# Mutations in an antibody Fv designed against GrdX

The target was the GrdX protein from Synergistales.

Target sequence: MKVISNNPLVIEKMENTFFVEGTPLDVLLEVRKHLGSGDRLVSMPLPANQRLFMNPYRSIVVDEHSAGLSMKSMQLLENAIERFRMQAFNRSSDAEKDFALMDLEQVLTVLKAM

Starting Fv, numbered sequentially along each chain: VH: EVKLLESGPGLVQPSQTLSLTCTVSGFSLTKYRISWVRQPPGKGLEWIAAIGPGGWEEYNSALKSRLSINRDTSKSQVFLKMNSLQTEDTAIYFCTRRFNPDEKSYWGPGTMVTVSS VL: DIQMTQSPPSLSASLGDKVTITCQASQDVYNLLAWYQQKPGKAPRQLIRYASKLDLGTPSRFSGSGSGRDFSFSISNVASEDIASYYCLQYFSGSTFGAGTKLEIK

Predicted complex (target, then binder):
């Protein structure tokens, strides 16, 4: 498993991460490159709730052991990219740590369910 | 080689402000979390504060109103200030670098702070 | 803050015994829990990360288990060099040490 993320808490606390500078959209665009090399989505690229969708931090779990291109993963990702192109994100410095922790929790929940 | 070294005043009086410095070498403060941990004589470890690679701060909530952490990345130094000292703040104060994946944690030797009239 | 309740506060063991120390968190910390050893007069040393992953250089007789709120740390085949205090640390949100367990060898 690999975690593609712009979240400094995820990079600090988790193994096998790929850091992306930028916005959640930049993370999804990087995930697209990894899916193009044969990785498969484990996380849903659209968040389960509005608070995660508005979060300036986004982490996506992928499976590195997939052989070949996953069309289902690509379709899910392209839909998420379109949604994120239209989205404004929260940028409050007072809330940045809370947002980073919230994103870390969703990664931990995904990995726990496996 | 990774090293951390604490420096501080040794003896201070109640109500004064403690100023501690952690000087690091062998790594960049922009890449690692530095924490302060204290240990009163004969007692357990207590986490106090940390500053992460991005510069965001965390504090032990019981002490937060008296604490300030900051850093100078160009001088490889992390600073801790604690206001309104009391005798129960007497402890060894350590700075430590949190592990990152594939890397171990590192600790300084600690510096003793005695709060006494 | 997240509270960590560590027990027992002290243990007395014979060489070769197995001992177990527990920590309980006041809320879910997932697997973001470490175990530390501190010998008298020295800085602490991390033995275990991610609840169960041995750090490089940690003898295999040390083990950790658990997730969520309940965690265990065990020493199999206790040796004289294991005389120390042991602490859990949650590092999910801020950090919190347990109160510690002092291990003595008979």
């Amino acid at each position: 498993m690999k975690v593609i993320s712009n979240n400094p808490l995820v990079i600090e606390k988790m193994e096998n991460t790929f850091f992306v500078e930028g916005t959640p959209l930049d993370v999804l665009l990087e995930v697209r490159k990894h899916l193009g090399s044969g990785d498969r989505l484990v996380s849903m690229p659209l968040p389960a709730n509005q608070r995660l969708f508005m979060n300036p931090y986004r982490s996506i779990v992928v499976d590195e052991h997939s052989a070949g291109l996953s069309m289902k993963s690509m379709q899910l990702l392209e839909n998420a990219i379109e949604r994120f192109r239209m989205q404004a994100f929260n940028r409050s410095s007072d809330a940045e740590k809370d947002f980073a922790l919230m994103d870390l929790e969703q990664v931990l929940t995904v990995l726990k369910a496996m | 080689e990774v090293k951390l070294l604490e420096s501080g005043p040794g003896l201070v009086q109640p109500s004064q402000t403690l100023s501690l410095t952690c000087t690091v070498s062998g790594f960049s403060l922009t890449k690692y979390r530095i924490s302060w941990v204290r240990q009163p004589p004969g007692k357990g470890l207590e986490w106090i504060a940390a500053i992460g690679p991005g510069g965001w701060e965390e504090y032990n909530s019981a002490l937060k109103s008296r604490l300030s952490i900051n850093r100078d990345t160009s001088k490889s130094q992390v600073f801790l200030k604690m206001n309104s000292l009391q005798t129960e703040d007497t402890a060894i104060y350590f700075c430590t670098r949190r592990f990152n994946p594939d890397e171990k944690s590192y600790w300084g030797p600690g510096t003793m702070v005695t709060v006494s009239s | 803050d997240i509270q960590m309740t560590q027990s027992p506060p002290s243990l007395s063991a014979s060489l070769g015994d197995k001992v177990t120390i527990t920590c309980q968190a006041s809320q879910d910390v997932y697997n973001l829990l470490a175990w530390y050893q501190q010998k008298p007069g020295k800085a602490p040393r991390q033995l275990i990360r991610y609840a169960s992953k041995l750090d490089l250089g940690t003898p295999s007789r040390f083990s950790g288990s658990g997730s969520g709120r309940d965690f265990s740390f065990s020493i199999s085949n206790v040796a004289s060099e294991d005389i120390a205090s042991y602490y859990c640390l949650q590092y999910f949100s801020g950090s919190t040490f347990g109160a510690g367990t002092k291990l003595e060898i008979k």

All structures and effects on binding described here were computed predictions rather than measurements.

## Step 1: heavy-chain F99Y

Phe99, in CDR-H3, had no persistent contact with the target. Replacing it with tyrosine left predicted affinity essentially unchanged. Tyr99 made no lasting contact either, so its hydroxyl apparently found no partner, and the starting design remained the parent sequence.

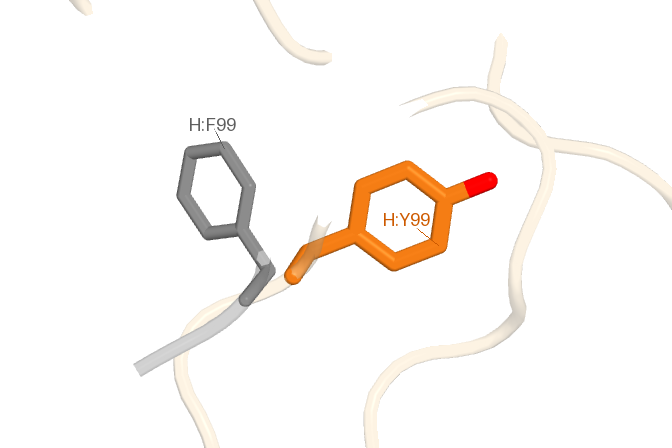
Heavy-chain F99Y, with the old side chain in gray and the new in orange; target residues, blue in other close-ups, are too distant to appear. Dashes in these pictures mark polar contacts in a single prediction; the description keeps to bonds found in a majority of the models.

## Step 2: light-chain Y30I

Tyr30, in CDR-L1, hydrogen-bonded to target Glu105 and lay against Glu105 and Leu108. Isoleucine was predicted to destabilize the complex greatly and was not kept. The variant could not be placed reliably on the target, which suggested that a short, branched side chain was a poor substitute for a phenol ring along this helix.

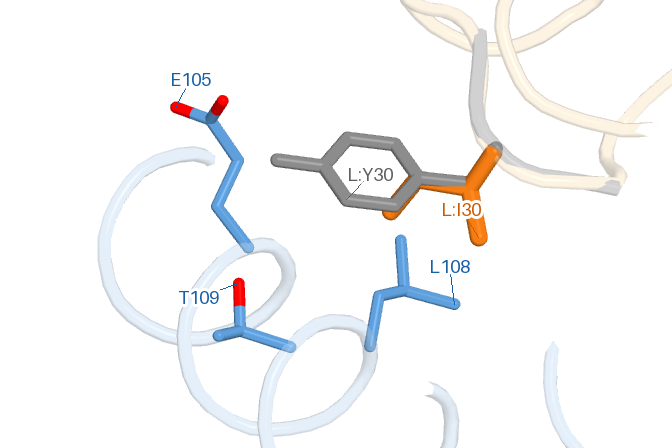
Light-chain Y30I, overlaid on the parent's pose, with target Glu105, Leu108 and Thr109.

## Step 3: heavy-chain P101G

Pro101, in CDR-H3, rested against target Glu15. With glycine in its place, predicted affinity increased, and the variant became the parent sequence. Gly101 only grazed target Met14 and Glu15, but heavy-chain Asn100 reached target Glu12. In the light chain, Tyr30 gained target Lys112, while Phe92 lost target Leu101 and formed a backbone hydrogen bond to target Lys13. Removing the rigid proline may have let the loop and its neighbors settle more favorably.

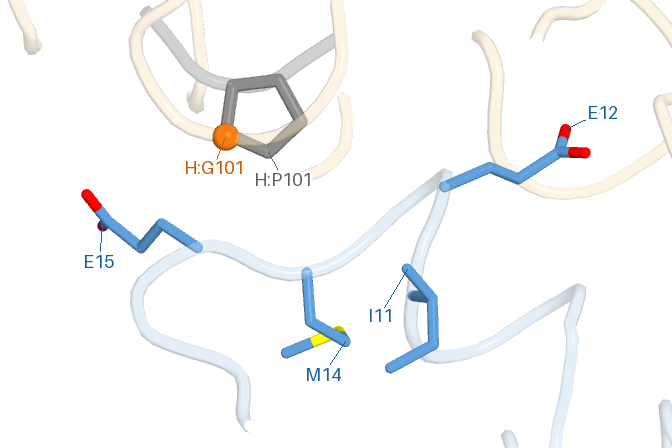
Heavy-chain P101G with target Ile11, Glu12, Met14 and Glu15.

## Step 4: light-chain Y30K

Tyr30 now lay against target Leu108 and Lys112. The lysine variant was predicted to bind more weakly and was discarded. Lys30 scarcely reached Leu108, and the salt bridge from light-chain Asp28 to Lys112 disappeared. A flexible cation probably covered the leucine poorly and may have repelled the target lysine.

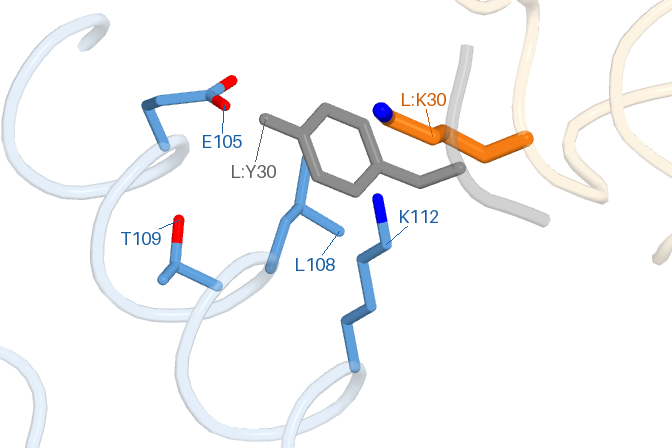
Light-chain Y30K with target Glu105, Leu108, Thr109 and Lys112.

## Step 5: light-chain Y30F/L32F/Y91T

Tyr30 contacted target Leu108 and Lys112, Leu32 touched target Lys13 and Leu108, and the backbone of Tyr91, in CDR-L3, hydrogen-bonded to Lys13. Together, the mutations were expected to reduce affinity and were dropped. Phe30 retained only Leu108, Phe32 added target Met14, and Thr91 preserved the backbone bond. Light-chain Phe92 lost target Glu105. The larger residue at position 32 may have disturbed the local fit, although no single mutation could be blamed.

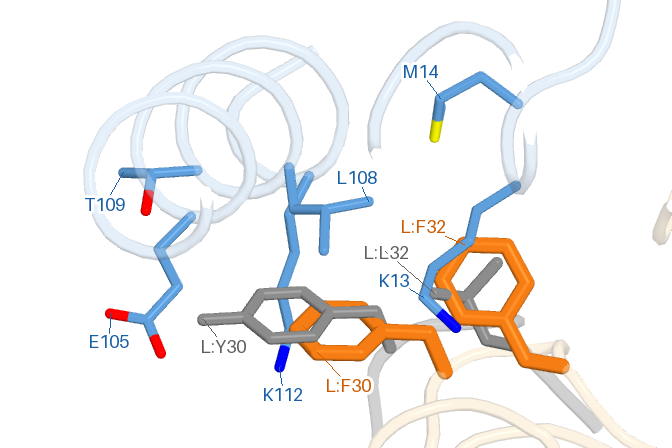
Light-chain Y30F/L32F with target Lys13, Met14, Glu105, Leu108, Thr109 and Lys112.

## Step 6: heavy-chain R98W and light-chain L32E/Y50W

Arg98, in CDR-H3, sat near the like-charged target Lys13, and Leu32 touched Lys13 and target Leu108. Tyr50, in CDR-L2, hydrogen-bonded to the Lys13 backbone and lay against Lys13 and target Glu15. Predicted affinity decreased sharply, so the parent sequence stood. No dependable binding geometry emerged. A carboxylate beside Leu108 and crowding by the tryptophans were both plausible causes.

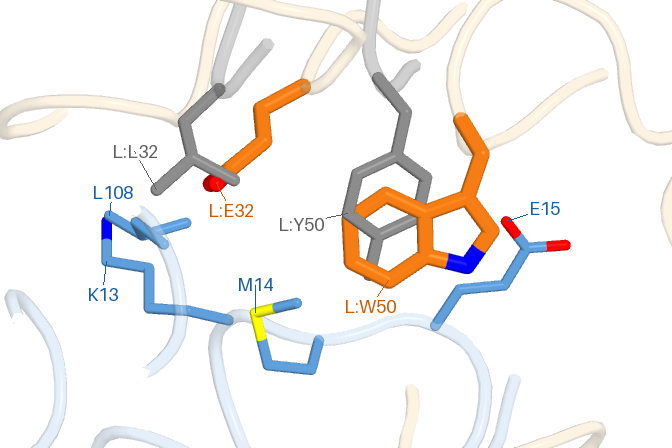
Light-chain L32E/Y50W with target Lys13, Met14, Glu15 and Leu108.

## Step 7: heavy-chain R33Q and light-chain D28N

Arg33, in CDR-H1, formed a salt bridge with target Glu12 while lying near target Lys13, and Asp28 paired with target Lys112. Neutralizing both was predicted to destabilize the complex, and neither mutation was retained. Gln33 still touched Glu12 and hydrogen-bonded to it, whereas Asn28 made no persistent contact. Losing the ion pairs probably outweighed any relief of repulsion from Lys13.

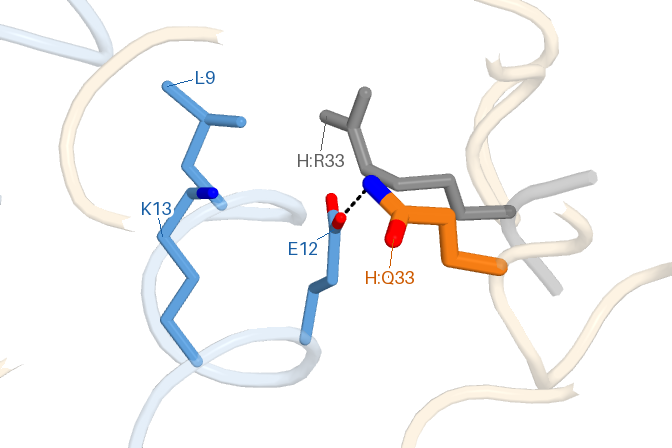
Heavy-chain R33Q with target Leu9, Glu12 and Lys13.

## Step 8: heavy-chain E58T and light-chain Y30S/Y91F

Glu58, in CDR-H2, formed a salt bridge with target Lys97, Tyr30 covered target Leu108 and Lys112, and the Tyr91 backbone bonded to target Lys13. This variant was predicted to bind far more weakly and was set aside. Its placement was too uncertain to assign contacts. Loss of the Tyr30 ring was a likely contributor, given step 2, but removal of the Glu58 charge may also have mattered.

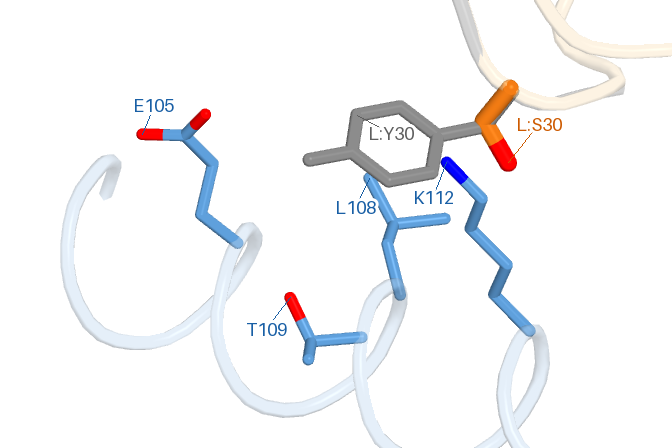
Light-chain Y30S, overlaid on the parent's pose, with target Glu105, Leu108, Thr109 and Lys112.

## Step 9: light-chain Y91W

Tyr91 engaged target Lys13 through its backbone. Tryptophan was expected to reduce affinity and was not adopted. Trp91 kept that bond, lay against Lys13 and added a hydrogen bond to its backbone, but the Fv shifted, and heavy-chain Trp56 lost target Leu9, Tyr57 and Glu96. The bulkier ring apparently gained local contacts at the expense of packing elsewhere.

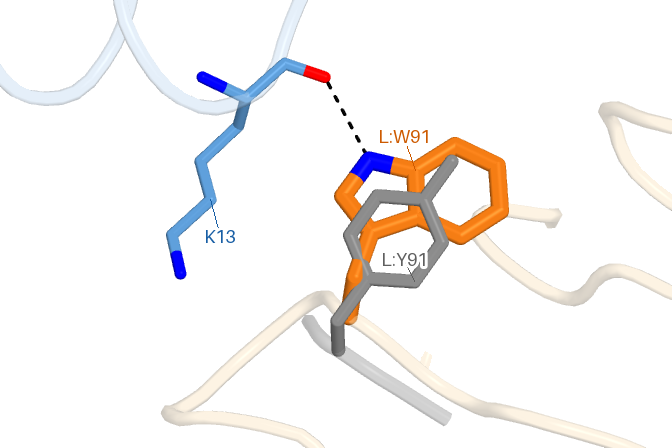
Light-chain Y91W with target Lys13.

## Step 10: heavy-chain R98G and light-chain L32V/Y50W

Arg98 lay near target Lys13, Leu32 touched Lys13 and target Leu108, and Tyr50 contacted Lys13 and target Glu15. A large decrease in predicted affinity followed, and the parent sequence was retained. Gly98 and Val32 had no stable contacts, while Trp50 touched only target Met14. Valine was probably too short, and tryptophan did not reproduce the hydrogen bond from Tyr50 to the Lys13 backbone, though these effects could not be separated.

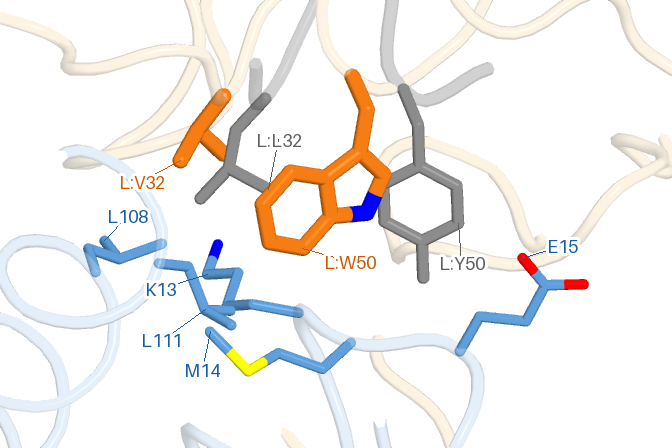
Light-chain L32V/Y50W with target Lys13, Met14, Glu15, Leu108 and Leu111.

## Step 11: heavy-chain F99N and light-chain L32F

Phe99 only brushed target Glu12, and Leu32 contacted target Lys13 and Leu108. The pair of mutations was predicted to destabilize the complex severely and was rejected. Asn99 made no lasting contact, Phe32 again added target Met14, and heavy-chain Trp56 lost target Pro8. These contacts did not readily explain so large an effect; Phe99 may have helped to shape CDR-H3.

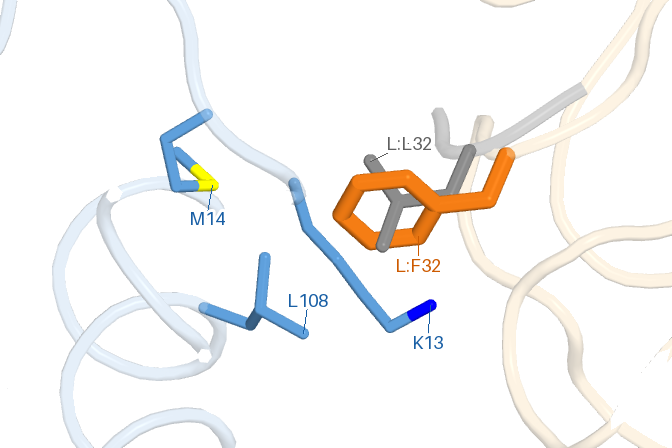
Light-chain L32F with target Lys13, Met14 and Leu108.

## Step 12: heavy-chain W56L

Trp56, in CDR-H2, nestled among target Pro8, Leu9, Tyr57, Glu96, Lys97 and Ala100. Leucine was expected to reduce affinity greatly, so tryptophan stayed. Leu56 made only glancing contact with Lys97, and the salt bridge from heavy-chain Glu58 to that lysine was lost. Hydrophobicity alone seemed insufficient: this patch probably required the breadth of an aromatic ring.

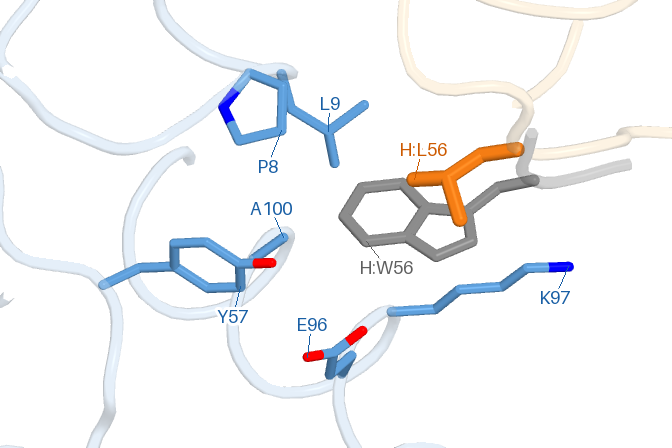
Heavy-chain W56L with target Pro8, Leu9, Tyr57, Glu96, Lys97 and Ala100.

## Step 13: heavy-chain P53L and light-chain S93D

Pro53, in CDR-H2, touched target Glu12, whereas Ser93, in CDR-L3, had no regular partner. The variant was predicted to bind more tightly and became the parent sequence. Leu53 extended to target Pro8 and formed a backbone hydrogen bond to Glu12, plausibly through the amide hydrogen that proline lacks. Asp93 only skimmed target Lys97 and Leu101, but brought a complementary charge toward the lysine. Either mutation could have supplied the gain.

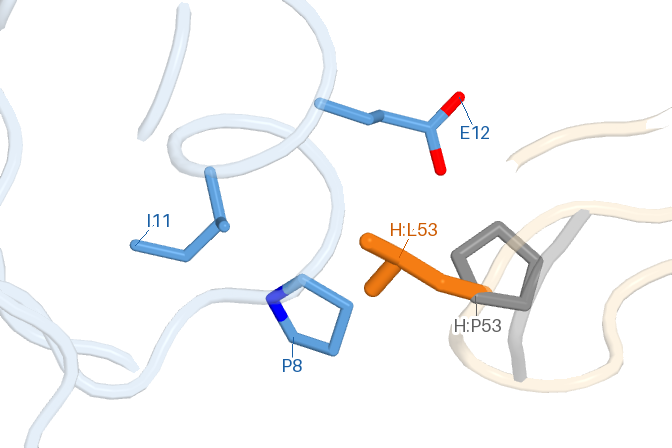
Heavy-chain P53L with target Pro8, Ile11 and Glu12.

## Step 14: heavy-chain W56F/R98S/N100Q

Trp56 occupied the patch around target Leu9 and Lys97, Arg98 remained near target Lys13, and Asn100 grazed target Ile11 and Glu12. The combination was expected to enhance affinity and was carried forward as the parent sequence. Phe56 preserved the tryptophan's contacts, the longer Gln100 settled against Glu12, and Ser98 stayed clear of the target. Closer packing and reduced repulsion from Lys13 may both have helped, even though heavy-chain Arg33 lost its salt bridge to Glu12.

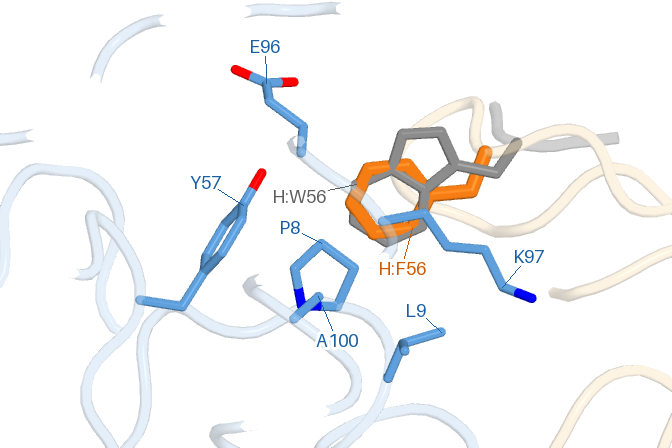
Heavy-chain W56F with target Pro8, Leu9, Tyr57, Glu96, Lys97 and Ala100.

## Step 15: light-chain Y30V/Y91Q

In this parent, Tyr30 hydrogen-bonded to target Glu105 and lay against Glu105 and Leu108, while the Tyr91 backbone bonded to target Lys13. Predicted affinity decreased steeply, and both tyrosines were kept. Gln91 maintained the backbone bond, but Val30 hardly reached Leu108, and light-chain Leu32 lost it. As with isoleucine, a small branched residue at position 30 probably left the helix poorly covered.

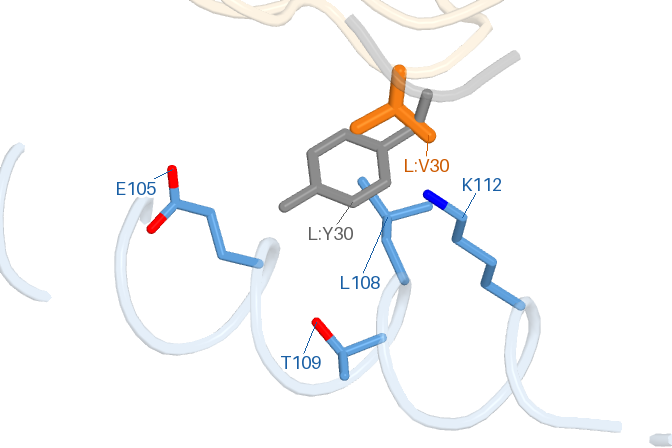
Light-chain Y30V with target Glu105, Leu108, Thr109 and Lys112.

## Step 16: heavy-chain L53P/F56Y and light-chain D93R

Leu53 contacted target Pro8, Ile11 and Glu12, Phe56 filled the patch around target Leu9, and Asp93 now formed a salt bridge with target Lys97 and touched target Leu101. The variant was predicted to bind much more weakly and was abandoned. Pro53 lacked the backbone hydrogen bond and only brushed Glu12, Tyr56 retained just Leu9 and Lys97, and Arg93 kept Leu101 without the salt bridge. Any of these losses could have contributed, and the restored ion pair between heavy-chain Arg33 and Glu12 did not compensate.

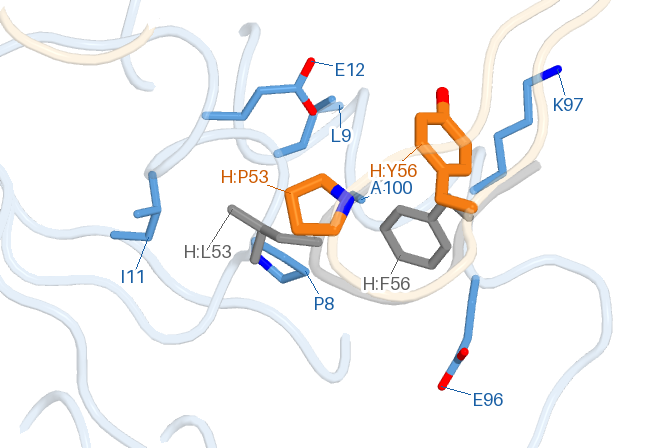
Heavy-chain L53P/F56Y with target Pro8, Leu9, Ile11, Glu12, Glu96, Lys97 and Ala100.

## Step 17: heavy-chain F56W/Q100N

Phe56 sat in the patch around target Leu9 and Lys97, and Gln100 rested on target Glu12. Reverting both was predicted to destabilize the complex, so the parent sequence was unchanged. Trp56 touched the same residues as phenylalanine, Asn100 only skimmed target Ile11, Glu12 and Met14, and light-chain Asp28 lost its salt bridge to target Lys112. Because Ser98 was still present, the result implied that W56F, N100Q or both had contributed in step 14.

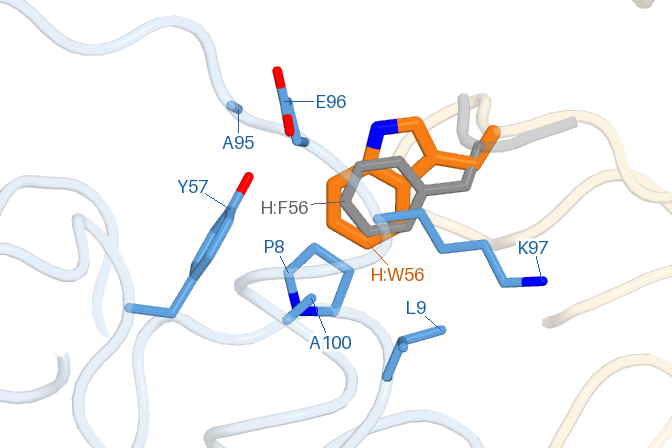
Heavy-chain F56W with target Pro8, Leu9, Tyr57, Ala95, Glu96, Lys97 and Ala100.

## Step 18: light-chain Y30H/F92E

Tyr30 engaged target Glu105 and Leu108, and Phe92, in CDR-L3, lay across target Leu101, Leu104, Glu105 and Leu108. These mutations were expected to reduce affinity drastically and were not kept. His30 retained only Leu108, while Glu92 lost the leucines and placed its negative charge near Glu105. Lost hydrophobic burial and added repulsion probably acted together.

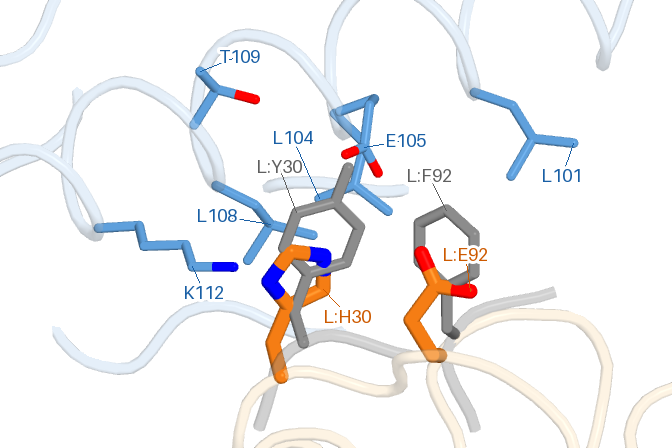
Light-chain Y30H/F92E with target Leu101, Leu104, Glu105, Leu108, Thr109 and Lys112.

## The final design and the preferences of GrdX

The best design overall came from step 14 and carried heavy-chain P53L/W56F/R98S/N100Q/P101G and light-chain S93D. It was predicted to bind far more tightly than the starting Fv, with a confidently modelled interface.

Final sequence: VH: EVKLLESGPGLVQPSQTLSLTCTVSGFSLTKYRISWVRQPPGKGLEWIAAIGLGGFEEYNSALKSRLSINRDTSKSQVFLKMNSLQTEDTAIYFCTRSFQGDEKSYWGPGTMVTVSS VL: DIQMTQSPPSLSASLGDKVTITCQASQDVYNLLAWYQQKPGKAPRQLIRYASKLDLGTPSRFSGSGSGRDFSFSISNVASEDIASYYCLQYFDGSTFGAGTKLEIK

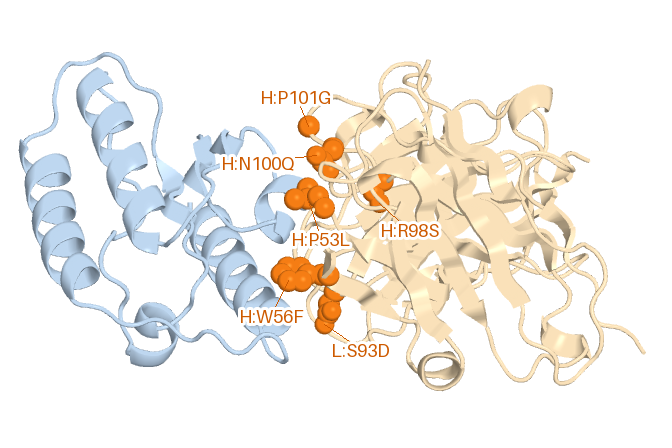
The final complex, with the target in pale blue, the binder in pale orange and side chains that differ from the start as orange spheres.

The predictions favored aromatic coverage of two target surfaces. The patch around Pro8, Leu9, Tyr57 and Ala100 suited phenylalanine or tryptophan at heavy-chain position 56. The helical face bearing Leu101, Leu104, Glu105 and Leu108 suited light-chain Tyr30, Leu32 and Phe92. Every variant that replaced one of these three had lower predicted affinity, although only position 30 was tested alone.

Around target Glu12, the predictions favored heavy-chain Leu53, Gln100 and a flexible Gly101, alongside the original Arg33 and a neutral Ser98. Light-chain Tyr50 and Tyr91 supplied hydrogen bonds to target Lys13. Complementary charges completed the interface: heavy-chain Glu58 and light-chain Asp93 for target Lys97, light-chain Asp28 for target Lys112, and light-chain Lys53 for target Glu15.

The predictions argued most directly against leucine at heavy-chain position 56, isoleucine or lysine at light-chain position 30, and tryptophan at light-chain position 91. With less certainty, since these changes came in combination, they disfavored proline at heavy-chain position 53, tryptophan at light-chain position 50, acidic residues against the target's leucines, and a positive charge facing target Lys97.